Minibinder design against a Flavobacteriaceae Roadblock/LAMTOR2 domain-containing protein

The binder covers a largely hydrophobic helical face and the adjoining strand edge of its target, a Roadblock/LAMTOR2 domain-containing protein from Flavobacteriaceae. The fourth strand of the 83-residue starting design pairs with that edge through backbone hydrogen bonds. All structures and binding effects here are computed, not measured, and may be mistaken.

Target: MIDIEQIKADTGANIVIIVDNYGTIINSTETEYVKNFALMTESAFSMCDALLKDMTNNNLEQLIAKSKESLFIANRLDENSIILITTDNLSKFGLLLKHMNSIKNK

Starting design: RRLVIDLTARPDPDNPDEFVVPMRFRWGDDDDDDDDDGDAYIGSATLRMPKSGFGLFLYLLYGAPPDDEPVSWTLYLIPRDNN

Modelled complex:
């Protein structure tokens, strides 16, 4: 059971979204202008998955994108969904990763 | 290990409707981002993306895409753990 409002509160994330494998939003902490973001992010996850499979024969579990001011994480939740998290608070990055790894390994 | 991609999206002055996205591919360890600690360079490539596709991604993340400035990202592709 994923509480995206709790994740947002715990991590300082700007937006937390759960998206299915077709880019459709299952749940989101934000309602405006997120549909295109969710679709594009699922597409990026899928392209990175294909690249990783080509190079390593491994499936993608987690995509992290860092810029100088922003952090974006897309993580496989199950076979049908991906969680997407964005934040400007890079100091909380390690805590977010621990939280995500704890959820997956249950 | 993880696959790491350093990329920079910049406008193409010869094709103003596109971004040029040089990319560098390397292997990274779980706890290091530094090349000195065993990162293995794999190669590089340059991607060309229409502004409508990549620019929308940047717009959603930053609120307004920078027209004159390159935008750099480091992507970490972490594989599913089989161990």
């Amino acid at each position: 059971m994923i509480d995206i409002e709790q994740i947002k509160a715990d991590t300082g994330a700007n937006i937390v979204i759960i998206v299915d494998n077709y880019g459709t939003i299952i749940n989101s902490t934000e309602t405006e202008y997120v549909k295109n973001f969710a679709l594009m992010t699922e597409s990026a996850f899928s392209m990175c998955d294909a690249l990783l499979k080509d190079m390593t024969n491994n499936n993608l579990e987690q995509l992290i994108a860092k810029s100088k001011e922003s952090l974006f994480i897309a993580n496989r939740l199950d076979e049908n969904s991906i969680i997407l998290i964005t934040t400007d608070n890079l100091s909380k990055f390690g805590l977010l990763l621990k939280h995500m790894n704890s959820i997956k390994n249950k | 290990r993880r696959l790491v991609i350093d990329l920079t999206a910049r406008p193409d002055p010869d094709n103003p409707d596109e971004f040029v996205v040089p990319m560098r591919f390397r292997w990274g360890d779980d706890d290091d981002d530094d090349d000195d600690d065993g990162d293995a360079y794999i190669g590089s490539a340059t991607l060309r993306m229409p502004k409508s596709g990549f620019g929308l991604f940047l717009y959603l993340l930053y609120g307004a895409p920078p027209d004159d400035e390159p935008v750099s990202w480091t992507l970490y592709l972490i594989p599913r753990d089989n161990n």

Each step mutates the parent, meaning the best design so far.

1. Between the parent and the G53K/S72D variant, neither is predicted to be the better binder. Binder position 53 only grazes target Met40 before and after, and position 72 stays at the fringe of target Ser67, so the new charges probably have little to act on. The parent stays.

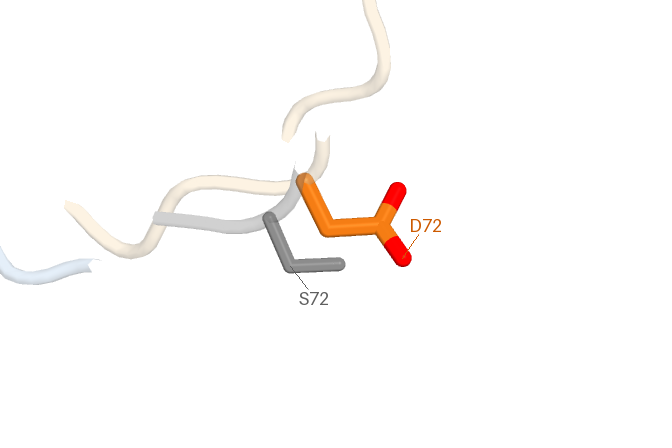
S72D, with the old side chain gray and the new one orange; target residues, blue in other close-ups, are too distant to be drawn. Dashes in these pictures mark polar contacts in a single prediction; the description keeps to bonds found in a majority of the models.

2. What W73Y/L77F/R80N does to predicted binding is reduce it sharply. In the parent, which is kept, Trp73 lies against target Lys66 and Ser67, Leu77 against target Cys48, Leu60 and Leu63, and Arg80 forms a salt bridge with target Glu61. The variant cannot be placed reliably, so no single mutation can be blamed.

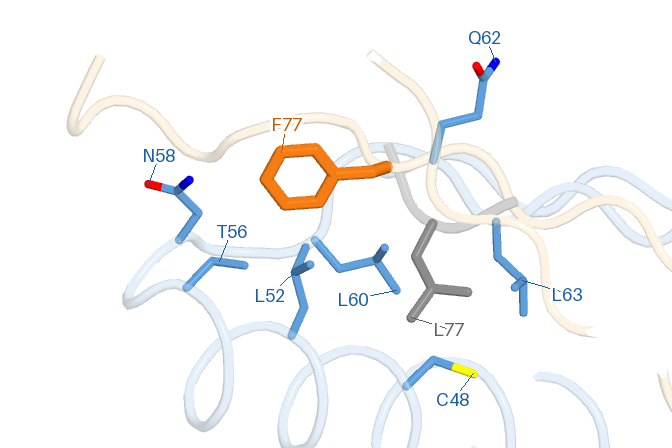
L77F, laid onto the parent's pose, with target Cys48, Leu52, Leu60 and Leu63.

3. If you make L3F/W27S/T74I/P79N, predicted binding goes far down, and no dependable pose emerges. The parent's Leu3 meets target Leu51, Leu52 and Met55, its Trp27 meets Thr56, and its Pro79 meets Asn58. Disturbing these together may undo the packing around the end of that target helix.

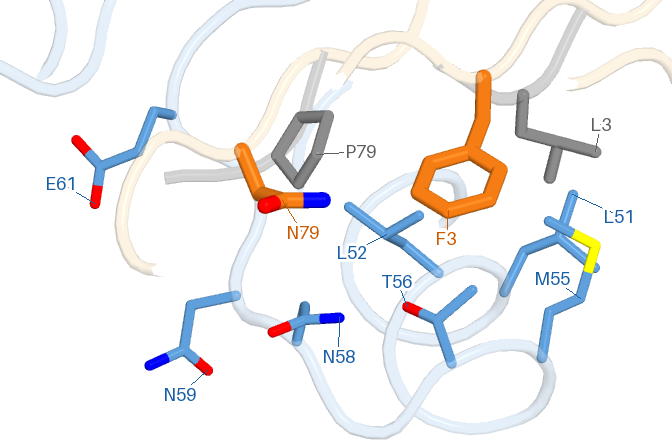
P79N and L3F, with target Leu51, Leu52, Met55 and Asn58.

4. With L61P/L75Y, modelled affinity holds steady. Binder Pro61 gives up the leucine's contact with target Phe37, while binder Tyr75 reaches beyond target Ala65 to Cys48 and Leu63. Loss and gain may cancel, and neither mutation is kept.

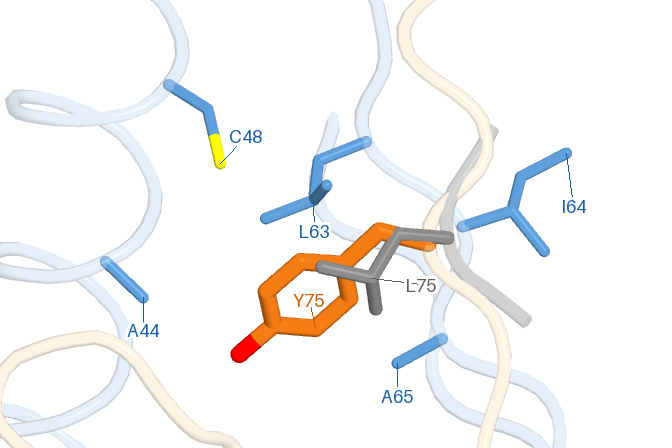
L75Y, with target Cys48, Leu63 and Ala65.

5. Of the parent and the L56P/F57I/R80Y variant, the better predicted binder is the variant, which becomes the parent. The pose shifts. Binder Pro56 nestles against target Met40, Ser43, Ala44 and Met47, where leucine made only glancing contact, and binder residue 57 moves from target Met40 to Phe72. Binder Tyr80 loses the salt bridge but lies along target Asn59, Leu60, Glu61 and Arg76, removing a positive charge near that arginine. Any of these changes could contribute.

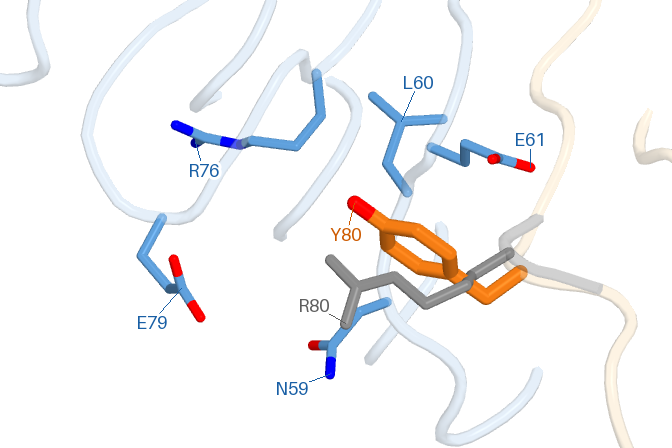
R80Y, with target Asn59, Leu60, Glu61 and Arg76.

6. D33P/G53K/W73F/I78V improves predicted binding and is carried forward. Binder Pro33 finds target Phe93 and Leu97, a nonpolar patch that plausibly suits its ring better than aspartate, and binder Lys53 newly touches target Met47. Binder Phe73 stays on target Ser67, while Val78 keeps the strand pairing but loses target Ile64. The binder's unchanged Asp34 and Tyr62 gain a salt bridge to target Lys66 and a hydrogen bond to target Glu69, respectively. The credit cannot be divided.

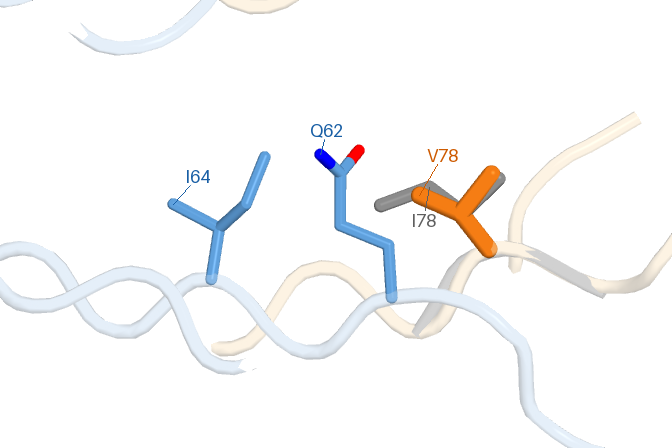
I78V, with target Gln62 and Ile64.

7. If you make P33A/S72A, predicted binding stays put, as does the parent. Binder Ala33 lets go of target Phe93 and Leu97, the neighbouring salt bridge disappears, and position 72 remains marginal. These loop contacts therefore seem dispensable.

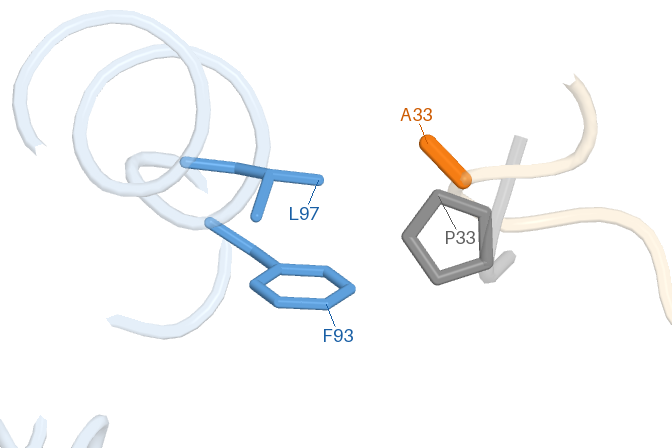
P33A, with target Phe93 and Leu97.

8. The binder is modified through F25Q/L60E, and its computed affinity falls steeply. Binder Leu60 sits among target Phe37, Met40, Thr41, Phe72 and Leu84, whereas glutamate retains only Phe37, probably because burying a charge there is costly. Binder Gln25 also loses most of the phenylalanine's contact with target Met55.

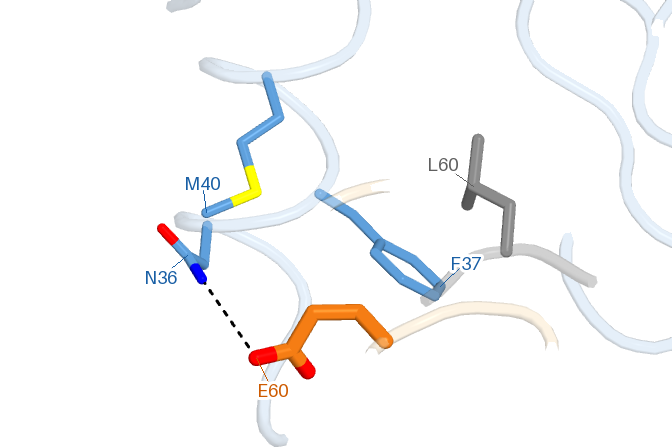
L60E, with the parent laid onto the new pose, beside target Asn36, Phe37 and Met40.

9. Between the parent and P33E/I57F/V78T/Y80R, the prediction favors neither, so the parent remains. Binder Phe57 adds target Ala44 and Cys48, and binder Arg80 trades the tyrosine's packing for salt bridges with target Glu61 and Glu79, though near Arg76. Binder Glu33 only brushes target Phe93, and binder Thr78 preserves the valine's contacts. The changes may offset one another.

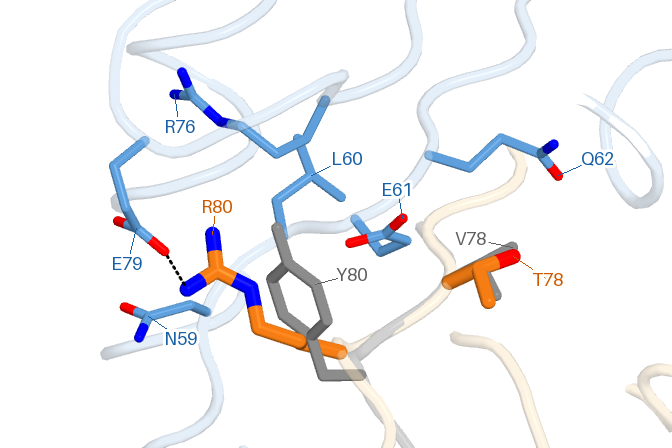
Y80R and V78T, with target Glu61, Gln62, Arg76 and Glu79.

10. What Y59F/Y76E/Y80R does to modelled binding is reduce it greatly. The binder adopts a different pose, with its residue 59 leaving target Asn36, Phe37 and Met40 for Ala65. Its positions 76 and 80 lose their backbone hydrogen bonds to target Ile64 and Asn59. Since Y80R is tolerated in step 9, suspicion falls more on the other two mutations.

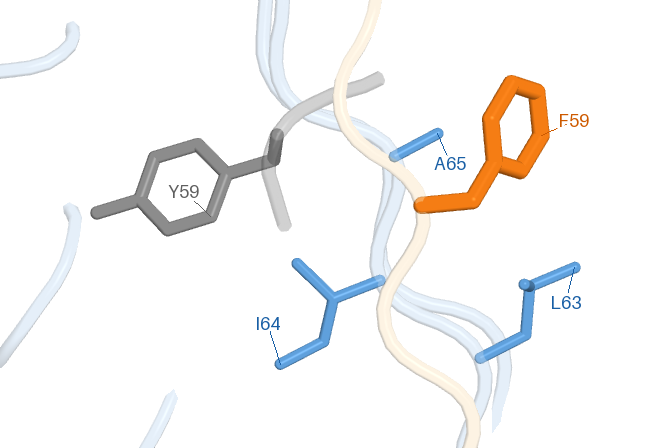
Y59F, with the parent laid onto the new pose, beside target Leu63, Ile64 and Ala65.

11. If you make G55M/L77F, predicted binding goes up, giving a new parent. Binder Phe77 keeps the leucine's contacts with target Cys48, Leu51, Leu52 and Leu60, though not Leu63. Binder Met55, like the glycine, has no lasting target contact. The ring may fill the hydrophobic pocket better, or methionine may steady the binder's helix, but the contacts do not settle it. Evidently L77F, also part of step 2, is acceptable in this setting.

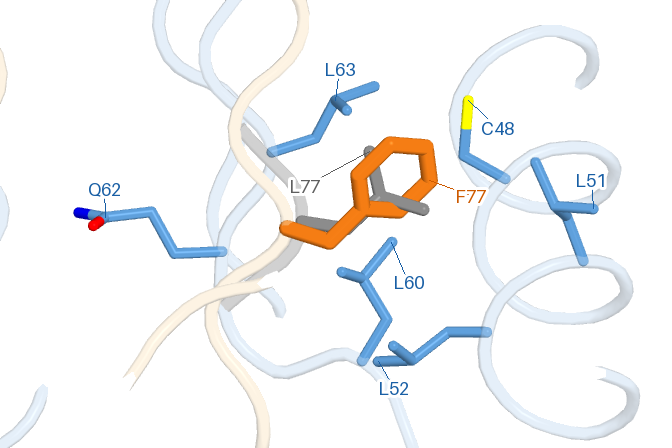
L77F, with target Cys48, Leu51, Leu52 and Leu60.

12. With D34H/Y59E/L60I/Y80W, expected affinity falls far, and the complex cannot be modelled with confidence. The mutations remove the acidic partner of target Lys66, put a charge where tyrosine covered target Phe37 and Met40, and reshape two well-packed binder side chains. Any of them might be responsible.

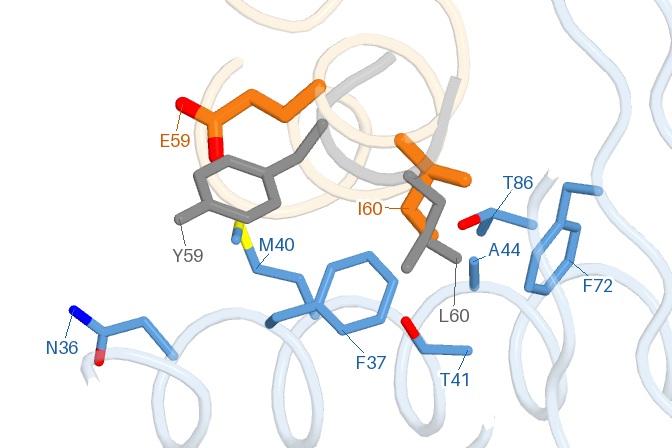
L60I and Y59E, with target Asn36, Phe37, Met40 and Phe72.

13. Of the parent and I57E/L75V, the parent is by far the better predicted binder. Its Ile57 rests on target Phe72 and its Leu75 on target Ala65. The variant has no trustworthy pose, but a carboxylate in these nonpolar surroundings is a plausible cause, and the shorter valine may add to the loss.

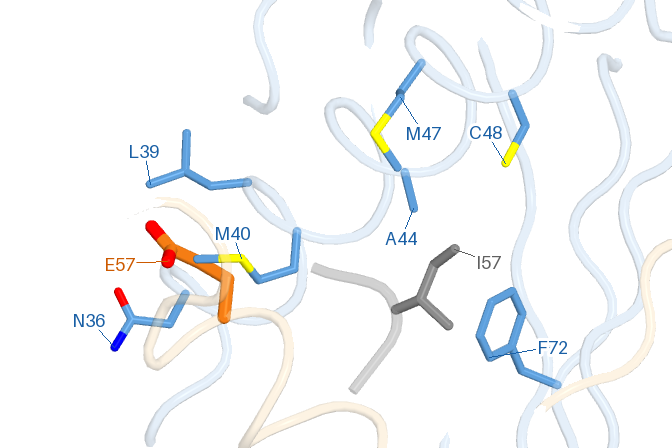
I57E, laid onto the parent's pose, with target Met40, Ala44, Met47 and Phe72.

14. D34Q/Y62N/F77Y/V78Y cuts predicted binding severely. Binder Tyr77 hydrogen-bonds to the backbone of target Cys48 and leaves Leu51, while binder Tyr78 pairs with target Asn59 instead of Glu61 and Gln62, suggesting that the strand has slipped. The salt bridge to target Lys66 and the hydrogen bonds to target Ser67 and Glu69 also vanish.

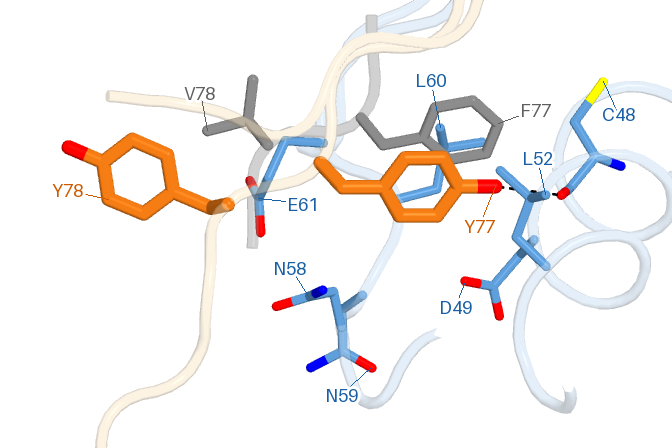
F77Y and V78Y, with the parent laid onto the new pose, beside target Cys48, Leu52, Asn59 and Glu61.

15. If you make I5Y/Y80A, computed binding goes down. Binder Ala80 still holds target Asn59 but no longer reaches Leu60, Glu61 or Arg76. Binder Tyr5 gains target Met55, yet the binder's Leu3 and Trp27 lose target Leu52 and Thr56. Either the missing ring at 80 or crowding at 5 could explain the drop.

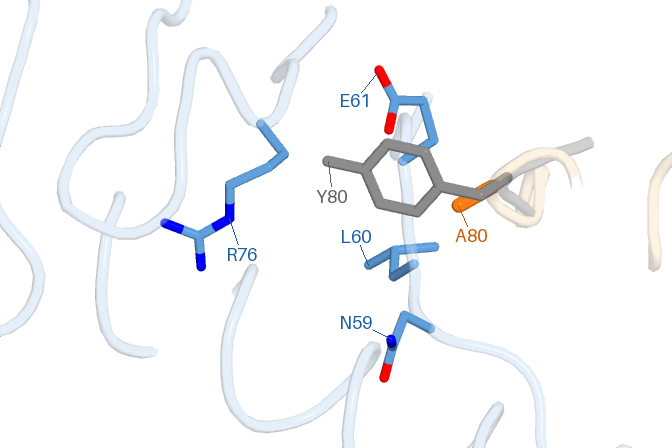
Y80A, with target Asn59, Leu60, Glu61 and Arg76.

16. The binder is modified through P33I/D34E/F73H, and its predicted affinity plunges, leaving no reliable pose. In the parent, these positions touch target Phe93, Leu97, Lys66 and Ser67. Step 7 sheds several of those contacts without penalty, so they do not readily explain a loss this large.

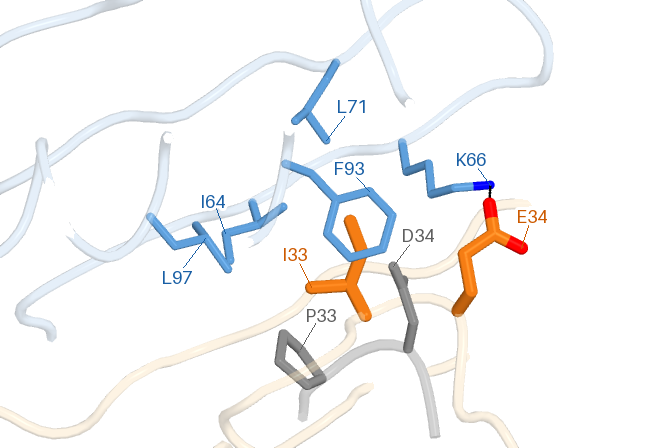
P33I and D34E, with target Lys66, Phe93 and Leu97.

17. Between the parent and Y62F/S72K, neither is predicted to bind better, and the parent is retained. Binder Phe62 rests on target Ser67 without the tyrosine's hydrogen bonds to Ser67 and Glu69, and binder Lys72 stays peripheral. Those bonds appear to add little.

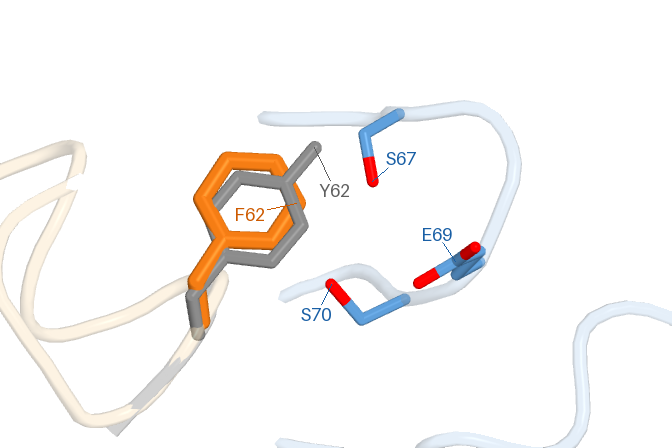
Y62F, with target Ser67, Glu69 and Ser70.

18. What Y59K/L60F/L61Y does to predicted binding is reduce it drastically, with no credible placement of the variant. The parent's Tyr59 and Leu60 cover target Phe37 and Met40, and its Leu61 fits against target Ala65, Leu71 and Phe72. A charge and two larger rings may be more than this close-fitting region accepts.

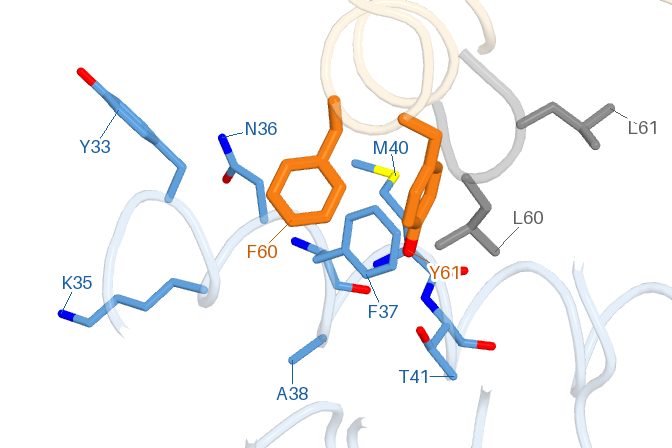
L61Y and L60F, laid onto the parent's pose, with target Asn36, Phe37, Met40 and Thr41.

The best design comes from step 11 and is predicted to bind far better than the start. It carries D33P/G53K/G55M/L56P/F57I/W73F/L77F/I78V/R80Y.

Final design: RRLVIDLTARPDPDNPDEFVVPMRFRWGDDDDPDDDDGDAYIGSATLRMPKSKFMPILYLLYGAPPDDEPVSFTLYFVPYDNN

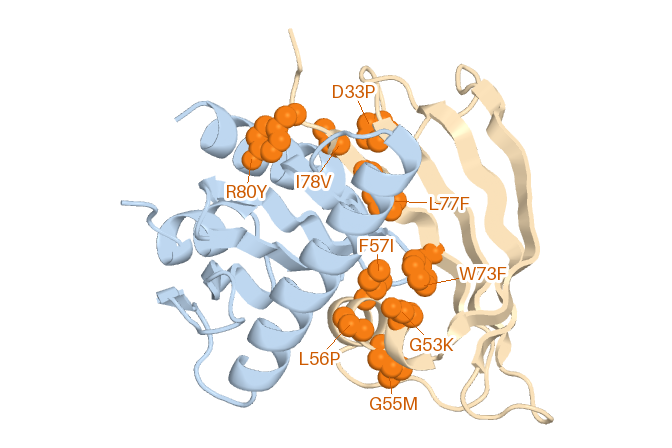
The final complex, with the target pale blue, the binder pale orange and side chains that differ from the start as orange spheres.

The predictions favor a binder whose residues 74, 76, 78 and 80 pair through their backbone with the target edge from Asn59 to Lys66, with hydrophobic packing alongside. At binder position 77 they favor a nonpolar side chain, phenylalanine in the best design, for the pocket at target Cys48, Leu51, Leu52 and Leu60. Position 80 suits a long side chain, tyrosine or arginine. On the binder's helix, the favored set is Pro56, isoleucine or phenylalanine at 57, Tyr59, Leu60 and Leu61, covering the surface around target Phe37, Met40 and Phe72. Binder Leu3, Phe25 and Trp27 complete the packing around target Met55.

Binder positions 33 and 72 and the hydroxyl of Tyr62 appear more forgiving. Although every step combines mutations, the predictions argue against charges at binder positions 57, 59, 60 and 76, against tyrosines at 77 and 78 together, and against changes that disturb the strand pairing.